Student: The target is an adhesin from Enterobacteriaceae, possibly one domain of it: MLKQITIAFVLMTTVVIPCTATRTETKPNENIIIGTLSPDAGNDLAHTTCMLSRSGKTDASNVEYMEGAHCPLGAKECDYYAVMNLNGVETRLKQIMSNEHTAAYSNGDITLNTQQMRIHPETADDEGSDYKFVMMIKMKGVETRVEMKGYCGA
The starting binder is an 89-residue minibinder: MSEGRRNFLLFRLEQFRRQAAADEGTPDDYLDAIAAVRDYVEGRLSLDELERVIEGADMDDAPPRQRLRQEYFQRLAERLIREEARAAR

Predicted complex (target, then binder):
Amino acid sequence: MLKQITIAFVLMTTVVIPCTATRTETKPNENIIIGTLSPDAGNDLAHTTCMLSRSGKTDASNVEYMEGAHCPLGAKECDYYAVMNLNGVETRLKQIMSNEHTAAYSNGDITLNTQQMRIHPETADDEGSDYKFVMMIKMKGVETRVEMKGYCGA
Amino acid sequence: MSEGRRNFLLFRLEQFRRQAAADEGTPDDYLDAIAAVRDYVEGRLSLDELERVIEGADMDDAPPRQRLRQEYFQRLAERLIREEARAAR
């Protein structure tokens, strides 16, 4: 009757723990801090399609994410952009990929990947819906996950 | 109208207002139309009054660089009126 598994479990727990002890992404000066956006932040977007925040409250003082279209004159298609306040800088990221539920945005230095899920589908109007987004932001080798809620529509 | 949609519209309307106010030569009817949609969303204007303001607005003298933004505003206003009229039946 040997509790050798217990001893090995403790040793394996110790070995596994070192991987979780490396919380380097949480260094204060290397964190990704998401702020709010002014109405001017999306000033060059001709058409805003989504407006989100971590709390889901999107009145003028609480918006943390916008996305929308920029449609140059004479262009056959519009470019899409995401706008976020990252570390105090209102940052515009161009859409590089999208499908029905996901999109990727970048400016060459920062990458944003979004996954969207329609919420309250029974109360959606013809012009839009409430959404939950899961976002992965990569900046200067630091990666963070955030969830936001709000409205996307026309 | 959901709270999310209301906040979305109010934020978009403030964007349109700031852009229009920054431009030289913005038609008064455009500024009045933006204000009318805001007043409707905030419950200070009826749907019928909003429809009349939007139908009567004359924006043809707008600066060329403002025209695309006016087009998006007009689509937003027309979609709102159509949706609200449908919901009122």
How does it sit on the target?

Tutor: Mostly through helix 1, with helix 4 alongside. On helix 1, binder F8 rests against target T48, T49, M51, Y151 and A154, while binder F11 fills a greasy patch made by target P39, M51, A60, V63 and M66. Around them, binder R5 pairs with target D125 and hydrogen-bonds to Y151, R12 hydrogen-bonds to the backbone of A46, Q15 does the same at P39, and R18 forms a salt bridge with D40. On helix 4, binder Y72 covers target A46 and H47, R79 lies against E127 and A154, and R86 pairs with D126. All of this, like every outcome we discuss, is estimated from modelled structures; no experiment has tested it.

Student: Take the mutant with R12→Y and R18→D, both on helix 1. How does it fare against the target compared with the baseline?

Tutor: It is predicted to fare far worse, so the baseline stays. R12 gives up a backbone hydrogen bond at target A46, and R18 gives up its salt bridge with target D40. The model finds no dependable placement for the mutant, so its new contacts can't be read. A likely factor is charge: D18 would put a negative side chain near a negative target residue. The two substitutions can't be separated.

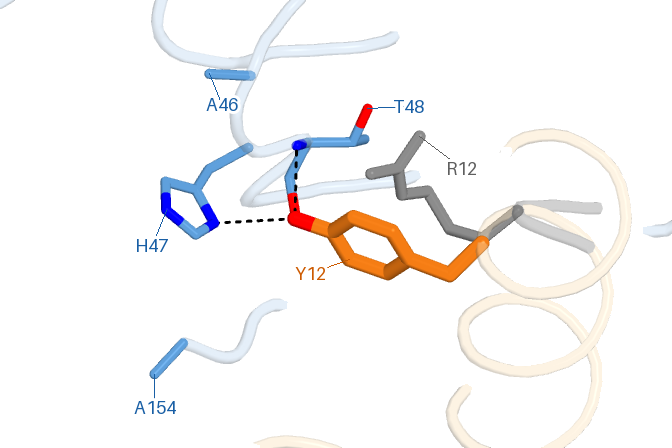
Close-up of R12→Y, with the old side chain in gray, the new one in orange and target residues A46, H47, T48 and A154 in blue. The close-ups each come from a single predicted structure, whose polar contacts are dashed; the text counts only contacts that most of the models share.

Student: Next, F8→P with R18→E. Does that make a better or a worse binder?

Tutor: A much worse one, by prediction, and the baseline is unchanged. F8 sits mid-interface against target T49, M51 and Y151, and R18 again loses its partner, D40. The complex can't be modelled with confidence. Proline tends to disrupt helices and is smaller than phenylalanine, which probably hurts, though the charge reversal at 18 may contribute too.

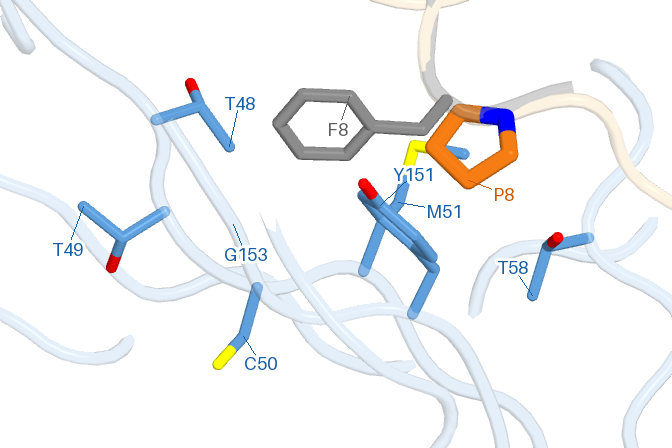
Close-up of F8→P, laid onto the earlier design's pose, with target residues T48, T49, C50, M51, T58, Y151 and G153.

Student: If the binder carries F11→L and R12→W, does its binding get stronger?

Tutor: No, it is expected to weaken, and the baseline stays. L11 keeps target M51 and M66 but lets go of P39, A60 and V63. W12 has only a faint touch on target H47 and T48, and the backbone hydrogen bond at A46 is gone. The whole pose shifts: binder N7 and Q15 gain hydrogen bonds to T58 and the backbone of G42, while R5 loses its bond to Y151. The lost packing and polar contact plausibly outweigh those gains.

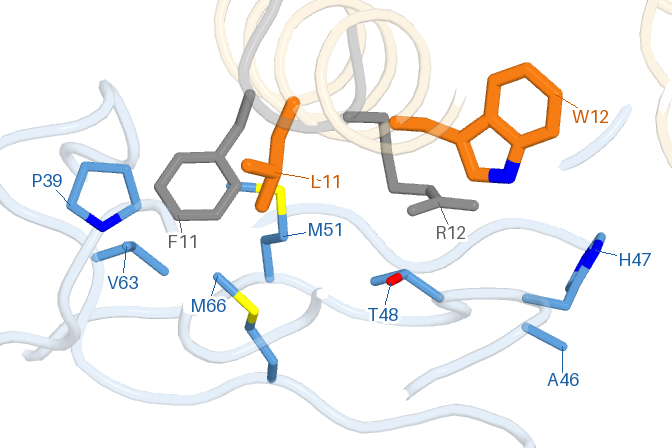
Close-up of F11→L and R12→W, with target residues P39, A46, H47, T48, M51, V63 and M66.

Student: Now helix 4: R79→Y with E83→K. How does this mutant fare against the baseline?

Tutor: About equally, by prediction, so it isn't carried forward. Y79 keeps its contact with target A154 but leaves E127, and K83 takes up E127 instead, a sensible match of opposite charges. E83 had sat near target D125, like beside like. Yet the salt bridges from binder R5 to D125 and R86 to D126 disappear. Gains and losses may cancel, but the contacts don't settle it.

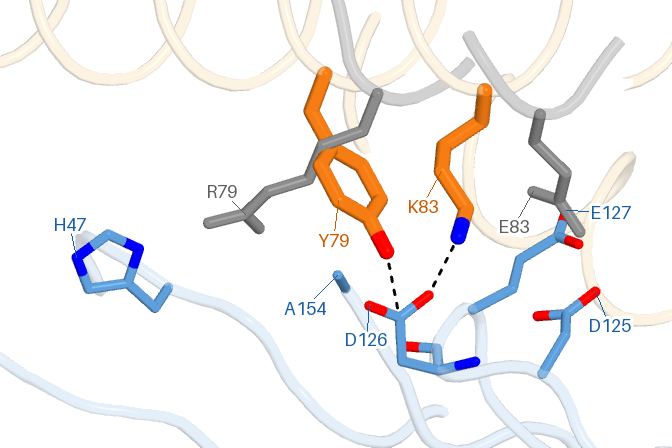
Close-up of R79→Y and E83→K, with target residues H47, D125, D126, E127 and A154.

Student: What about G4→F, near the start of helix 1, together with R79→V? Better binder or worse?

Tutor: A better binder, according to the prediction, and it becomes the new baseline. G4 has no side chain to offer and only grazes target D130 and Y151. F4 spreads over target G56, D130, K149, G150 and Y151. V79 still rests on E127 but leaves A154. Elsewhere, binder S2 gains a hydrogen bond to D130 and R75 a salt bridge with E127, while R5 and R12 lose hydrogen bonds. The large new aromatic surface is a reasonable explanation, but V79 came with it and may share the credit.

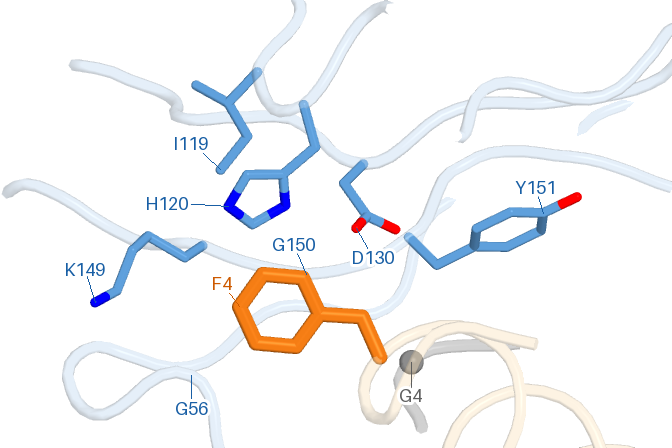
Close-up of G4→F, with target residues G56, I119, H120, D130, K149, G150 and Y151.

Student: On that new baseline, suppose the binder carries F8→D and R18→W. Does binding get stronger?

Tutor: No, it is predicted to weaken greatly, and the baseline holds. F8 was packed on target T49, M51, Y151 and A154, and R18 was paired with D40. No trustworthy pose emerges. A small charged side chain is a poor substitute for a ring beside M51 and Y151, and W18 can't replace the arginine's charge. Either could be responsible.

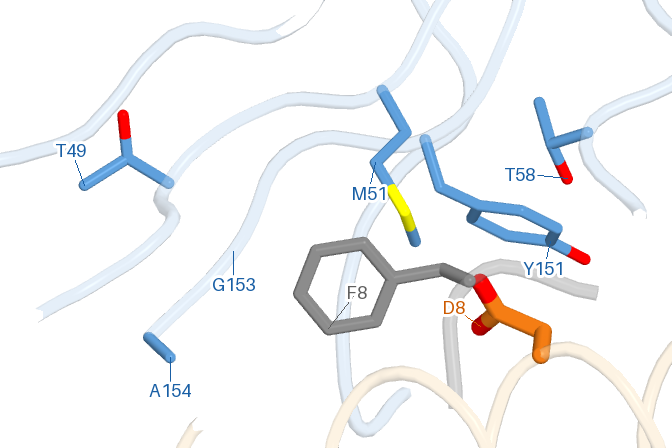
Close-up of F8→D, with target residues T49, M51, T58, Y151, G153 and A154.

Student: And Y72→G with V79→K, both on helix 4? How does that compare with the baseline?

Tutor: It is expected to fare worse, so the baseline remains. G72 has almost nothing left to place against target A46. K79 actually gains: it touches E127 and A154 and hydrogen-bonds to the backbone of E127. But binder R75 loses its salt bridge with E127, and Q15 its contact with N43. The lost tyrosine bulk is one plausible cause; the pair doesn't isolate it.

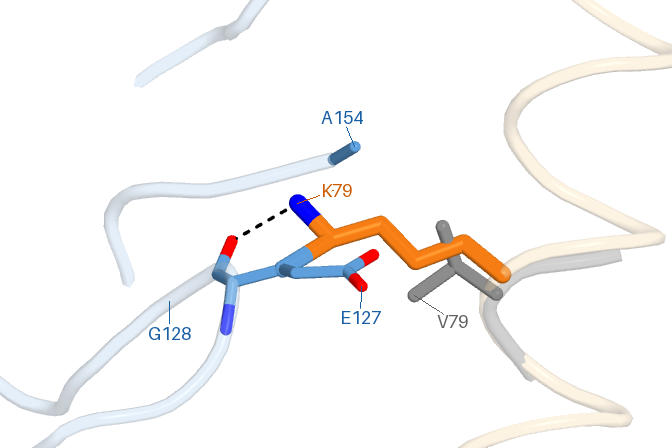
Close-up of V79→K, with target residues E127, G128 and A154.

Student: Does Y72→D with R82→N turn this into a better or a worse binder?

Tutor: Neither; it is predicted to stay comparable, and the baseline is kept. D72 still rests on target A46 and adds a hydrogen bond to the backbone of H47. N82 has no lasting contact, whereas R82 had a salt bridge with target E127, and R75 loses its own bridge to the same residue. Binder R5 regains its hydrogen bond to Y151. New polar contacts may offset the lost charge pairs.

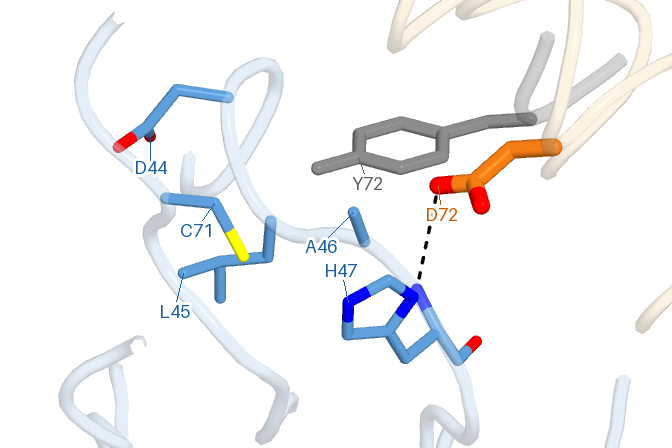
Close-up of Y72→D, with target residues D44, L45, A46, H47 and C71.

Student: If the binder carries F4→K and E83→D, does its binding get stronger?

Tutor: No, it is predicted to become far weaker, and the baseline stays. K4 touches only target D130 and G150, losing G56, K149 and Y151. D83 merely brushes E127, where E83 had a hydrogen bond to the backbone of D126. The links from S2 to D130 and R75 to E127 go as well. Lysine's charge suits D130, but it lacks the flat aromatic face, which probably matters more here.

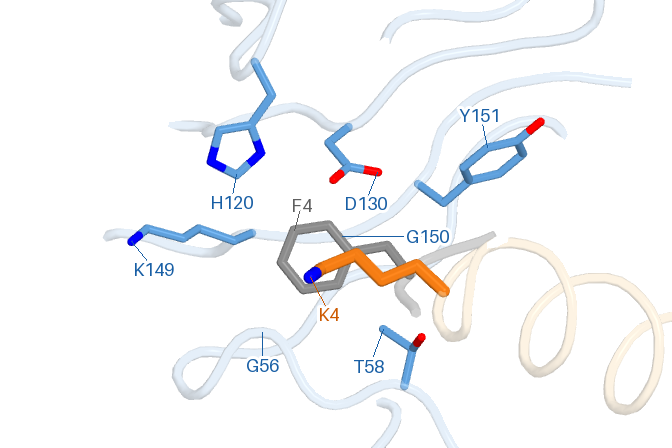
Close-up of F4→K, with target residues G56, T58, H120, D130, K149, G150 and Y151.

Student: How does the mutant with N7→R and R18→D, both on helix 1, fare against the baseline?

Tutor: Far worse, by prediction, so nothing changes in the baseline. N7 lies against target T58 and D59, and R18 pairs with D40. The modelled complex is too uncertain to show what replaces them. R7 might be expected to like D59, so the acidic D18 near D40 is the easier suspect, but the pairing leaves that open.

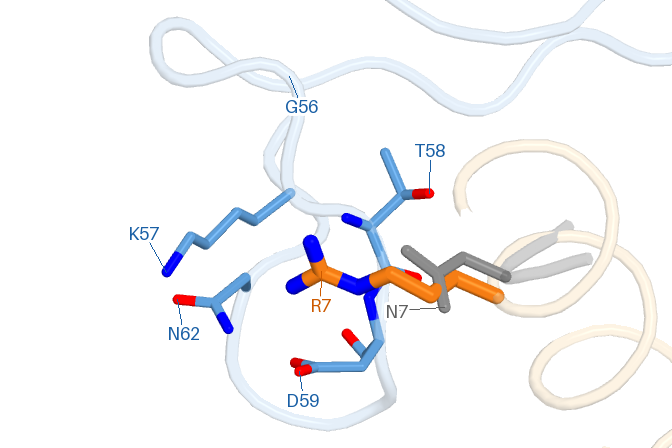
Close-up of N7→R, laid onto the earlier design's pose, with target residues G56, K57, T58, D59 and N62.

Student: Consider F8→H and F11→V together. Do they make a better or a worse binder?

Tutor: A better one, as predicted, and this mutant becomes the baseline. H8 still packs on target M51 and Y151, and it adds hydrogen bonds to T49, through both side chain and backbone. V11 is smaller: it keeps M51 and A60 but leaves P39 and V63. Binder Q15 and R18 also stop touching P39. Histidine is both aromatic and polar, which may suit this mixed spot, though the two substitutions' effects can't be told apart.

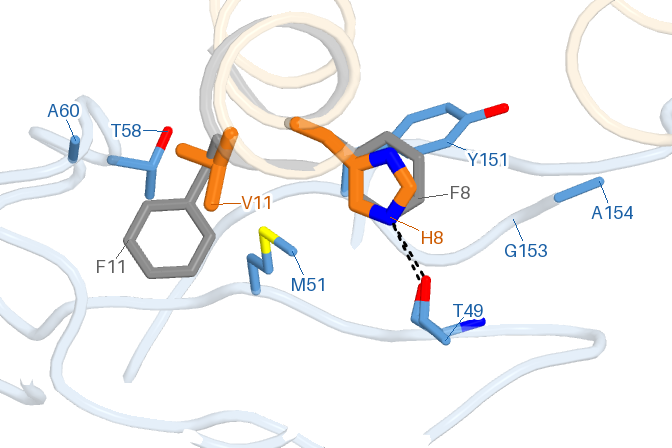
Close-up of F11→V and F8→H, with target residues T49, M51, T58, A60, Y151, G153 and A154.

Student: From there, if the binder carries H8→Q and Q19→A, does binding get stronger?

Tutor: No, a large loss is predicted, and the baseline stands. H8 brings its ring and its hydrogen bonds to target T49; Q19 hydrogen-bonds to the backbone of N43. The model reaches no reliable arrangement. Glutamine is polar but not aromatic, and A19 can't make a side-chain hydrogen bond, so both changes plausibly cost something.

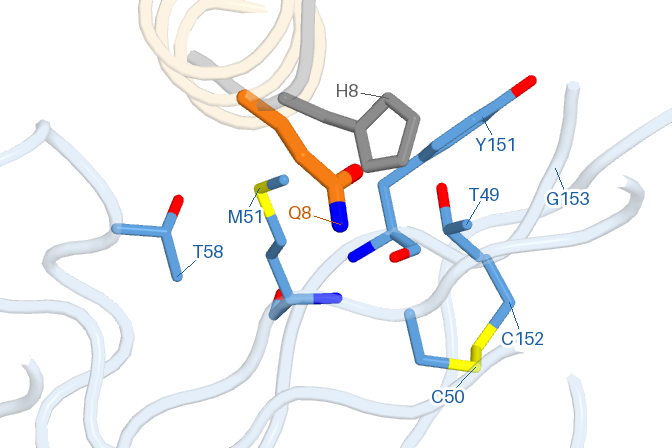
Close-up of H8→Q, laid onto the earlier design's pose, with target residues T49, C50, M51, T58, Y151, C152 and G153.

Student: And R5→W with Q15→M? How does it do beside the baseline?

Tutor: It is predicted to do far worse, leaving the baseline as it is. R5 hydrogen-bonds to and packs on target Y151, while Q15 hydrogen-bonds to the backbone of P39 and A41 and touches N43. The new placement can't be modelled with confidence. Methionine can't supply Q15's polar contacts, a likely cost, but W5 may matter as much.

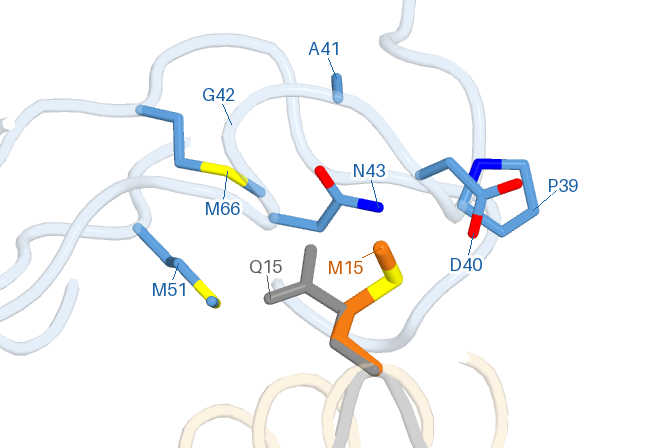
Close-up of Q15→M, laid onto the earlier design's pose, with target residues P39, D40, A41, G42, N43, M51 and M66.

Student: Does F4→I with Q15→D give a better or a worse binder?

Tutor: A far worse one, by prediction, and the baseline is retained. F4 covers target G56, D130, K149, G150 and Y151, and Q15 holds the P39 and A41 backbone. No firm pose is found. Isoleucine is greasy but not aromatic, and D15 brings a negative charge close to target D40; either could hurt.

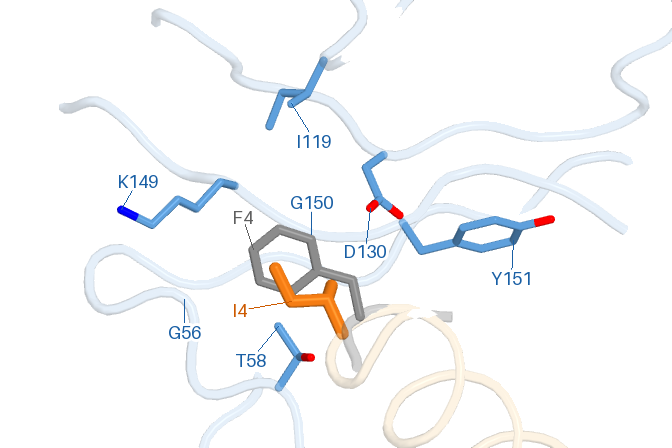
Close-up of F4→I, laid onto the earlier design's pose, with target residues G56, T58, I119, D130, K149, G150 and Y151.

Student: Suppose it carries F4→S and H8→Y. Is binding stronger then?

Tutor: No, it is expected to be much weaker, and the baseline is kept. S4 makes a hydrogen bond to target D130 but drops the rest of F4's contacts, and S2 loses its own bond to D130. Y8 still packs on M51 and Y151, yet its hydrogen bond moves from T49 to the backbone of T48. Binder R12 also loses L45 and M51. Losing F4's broad surface is a plausible main cost, though Y8 may add to it.

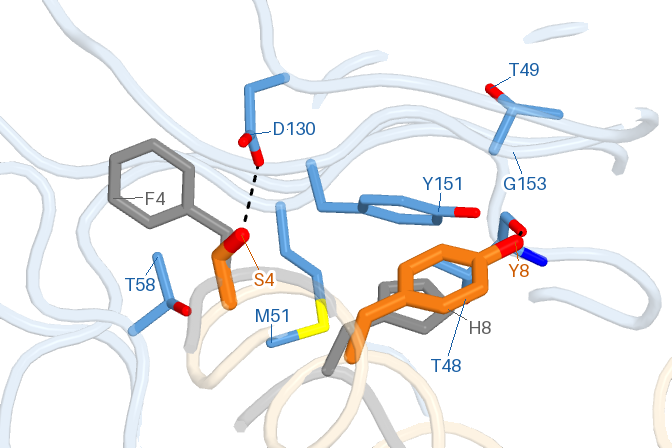
Close-up of H8→Y and F4→S, with target residues T48, T49, M51, T58, D130, Y151 and G153.

Student: So which design ends up on top?

Tutor: The one carrying G4→F, F8→H, F11→V and R79→V, predicted to be far better than the start: MSEFRRNHLLVRLEQFRRQAAADEGTPDDYLDAIAAVRDYVEGRLSLDELERVIEGADMDDAPPRQRLRQEYFQRLAEVLIREEARAAR

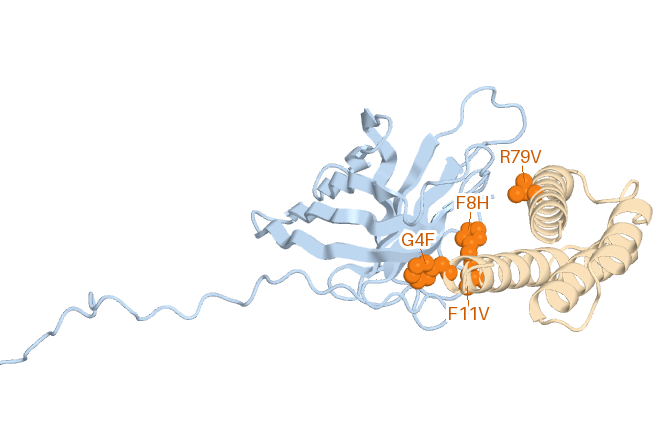
The whole final complex, with the target in pale blue, the binder in pale orange and the side chains that differ from the start as orange spheres.

Student: What does this target want from a binder, then?

Tutor: The predictions favor helix 1 as the main contact surface. Position 4 favors a broad aromatic: phenylalanine came in with a gain, and lysine, isoleucine and serine each appeared in much weaker mutants. Position 8 seems to want a ring that can also hydrogen-bond near target T49. Histidine is the best seen, while proline, aspartate, glutamine and tyrosine all came with large losses. Position 11 tolerates a small greasy valine in good company.

Around that core, polar and positive side chains look worth keeping: R5 at target Y151, R12 and Q15 at loop backbones, Q19 at N43, and R18 at D40. Every mutant that changed one of these was predicted to be worse, and acidic residues at 18 look especially risky beside D40. On helix 4, arginines suit the acidic stretch D125 to E127, but that side is more forgiving: position 72 accepted aspartate alongside another change, and position 79 accepted tyrosine or valine. Avoid stripping helix 1 of its rings or its charge partners. Since substitutions always came in pairs, treat each of these as a lean, not a rule.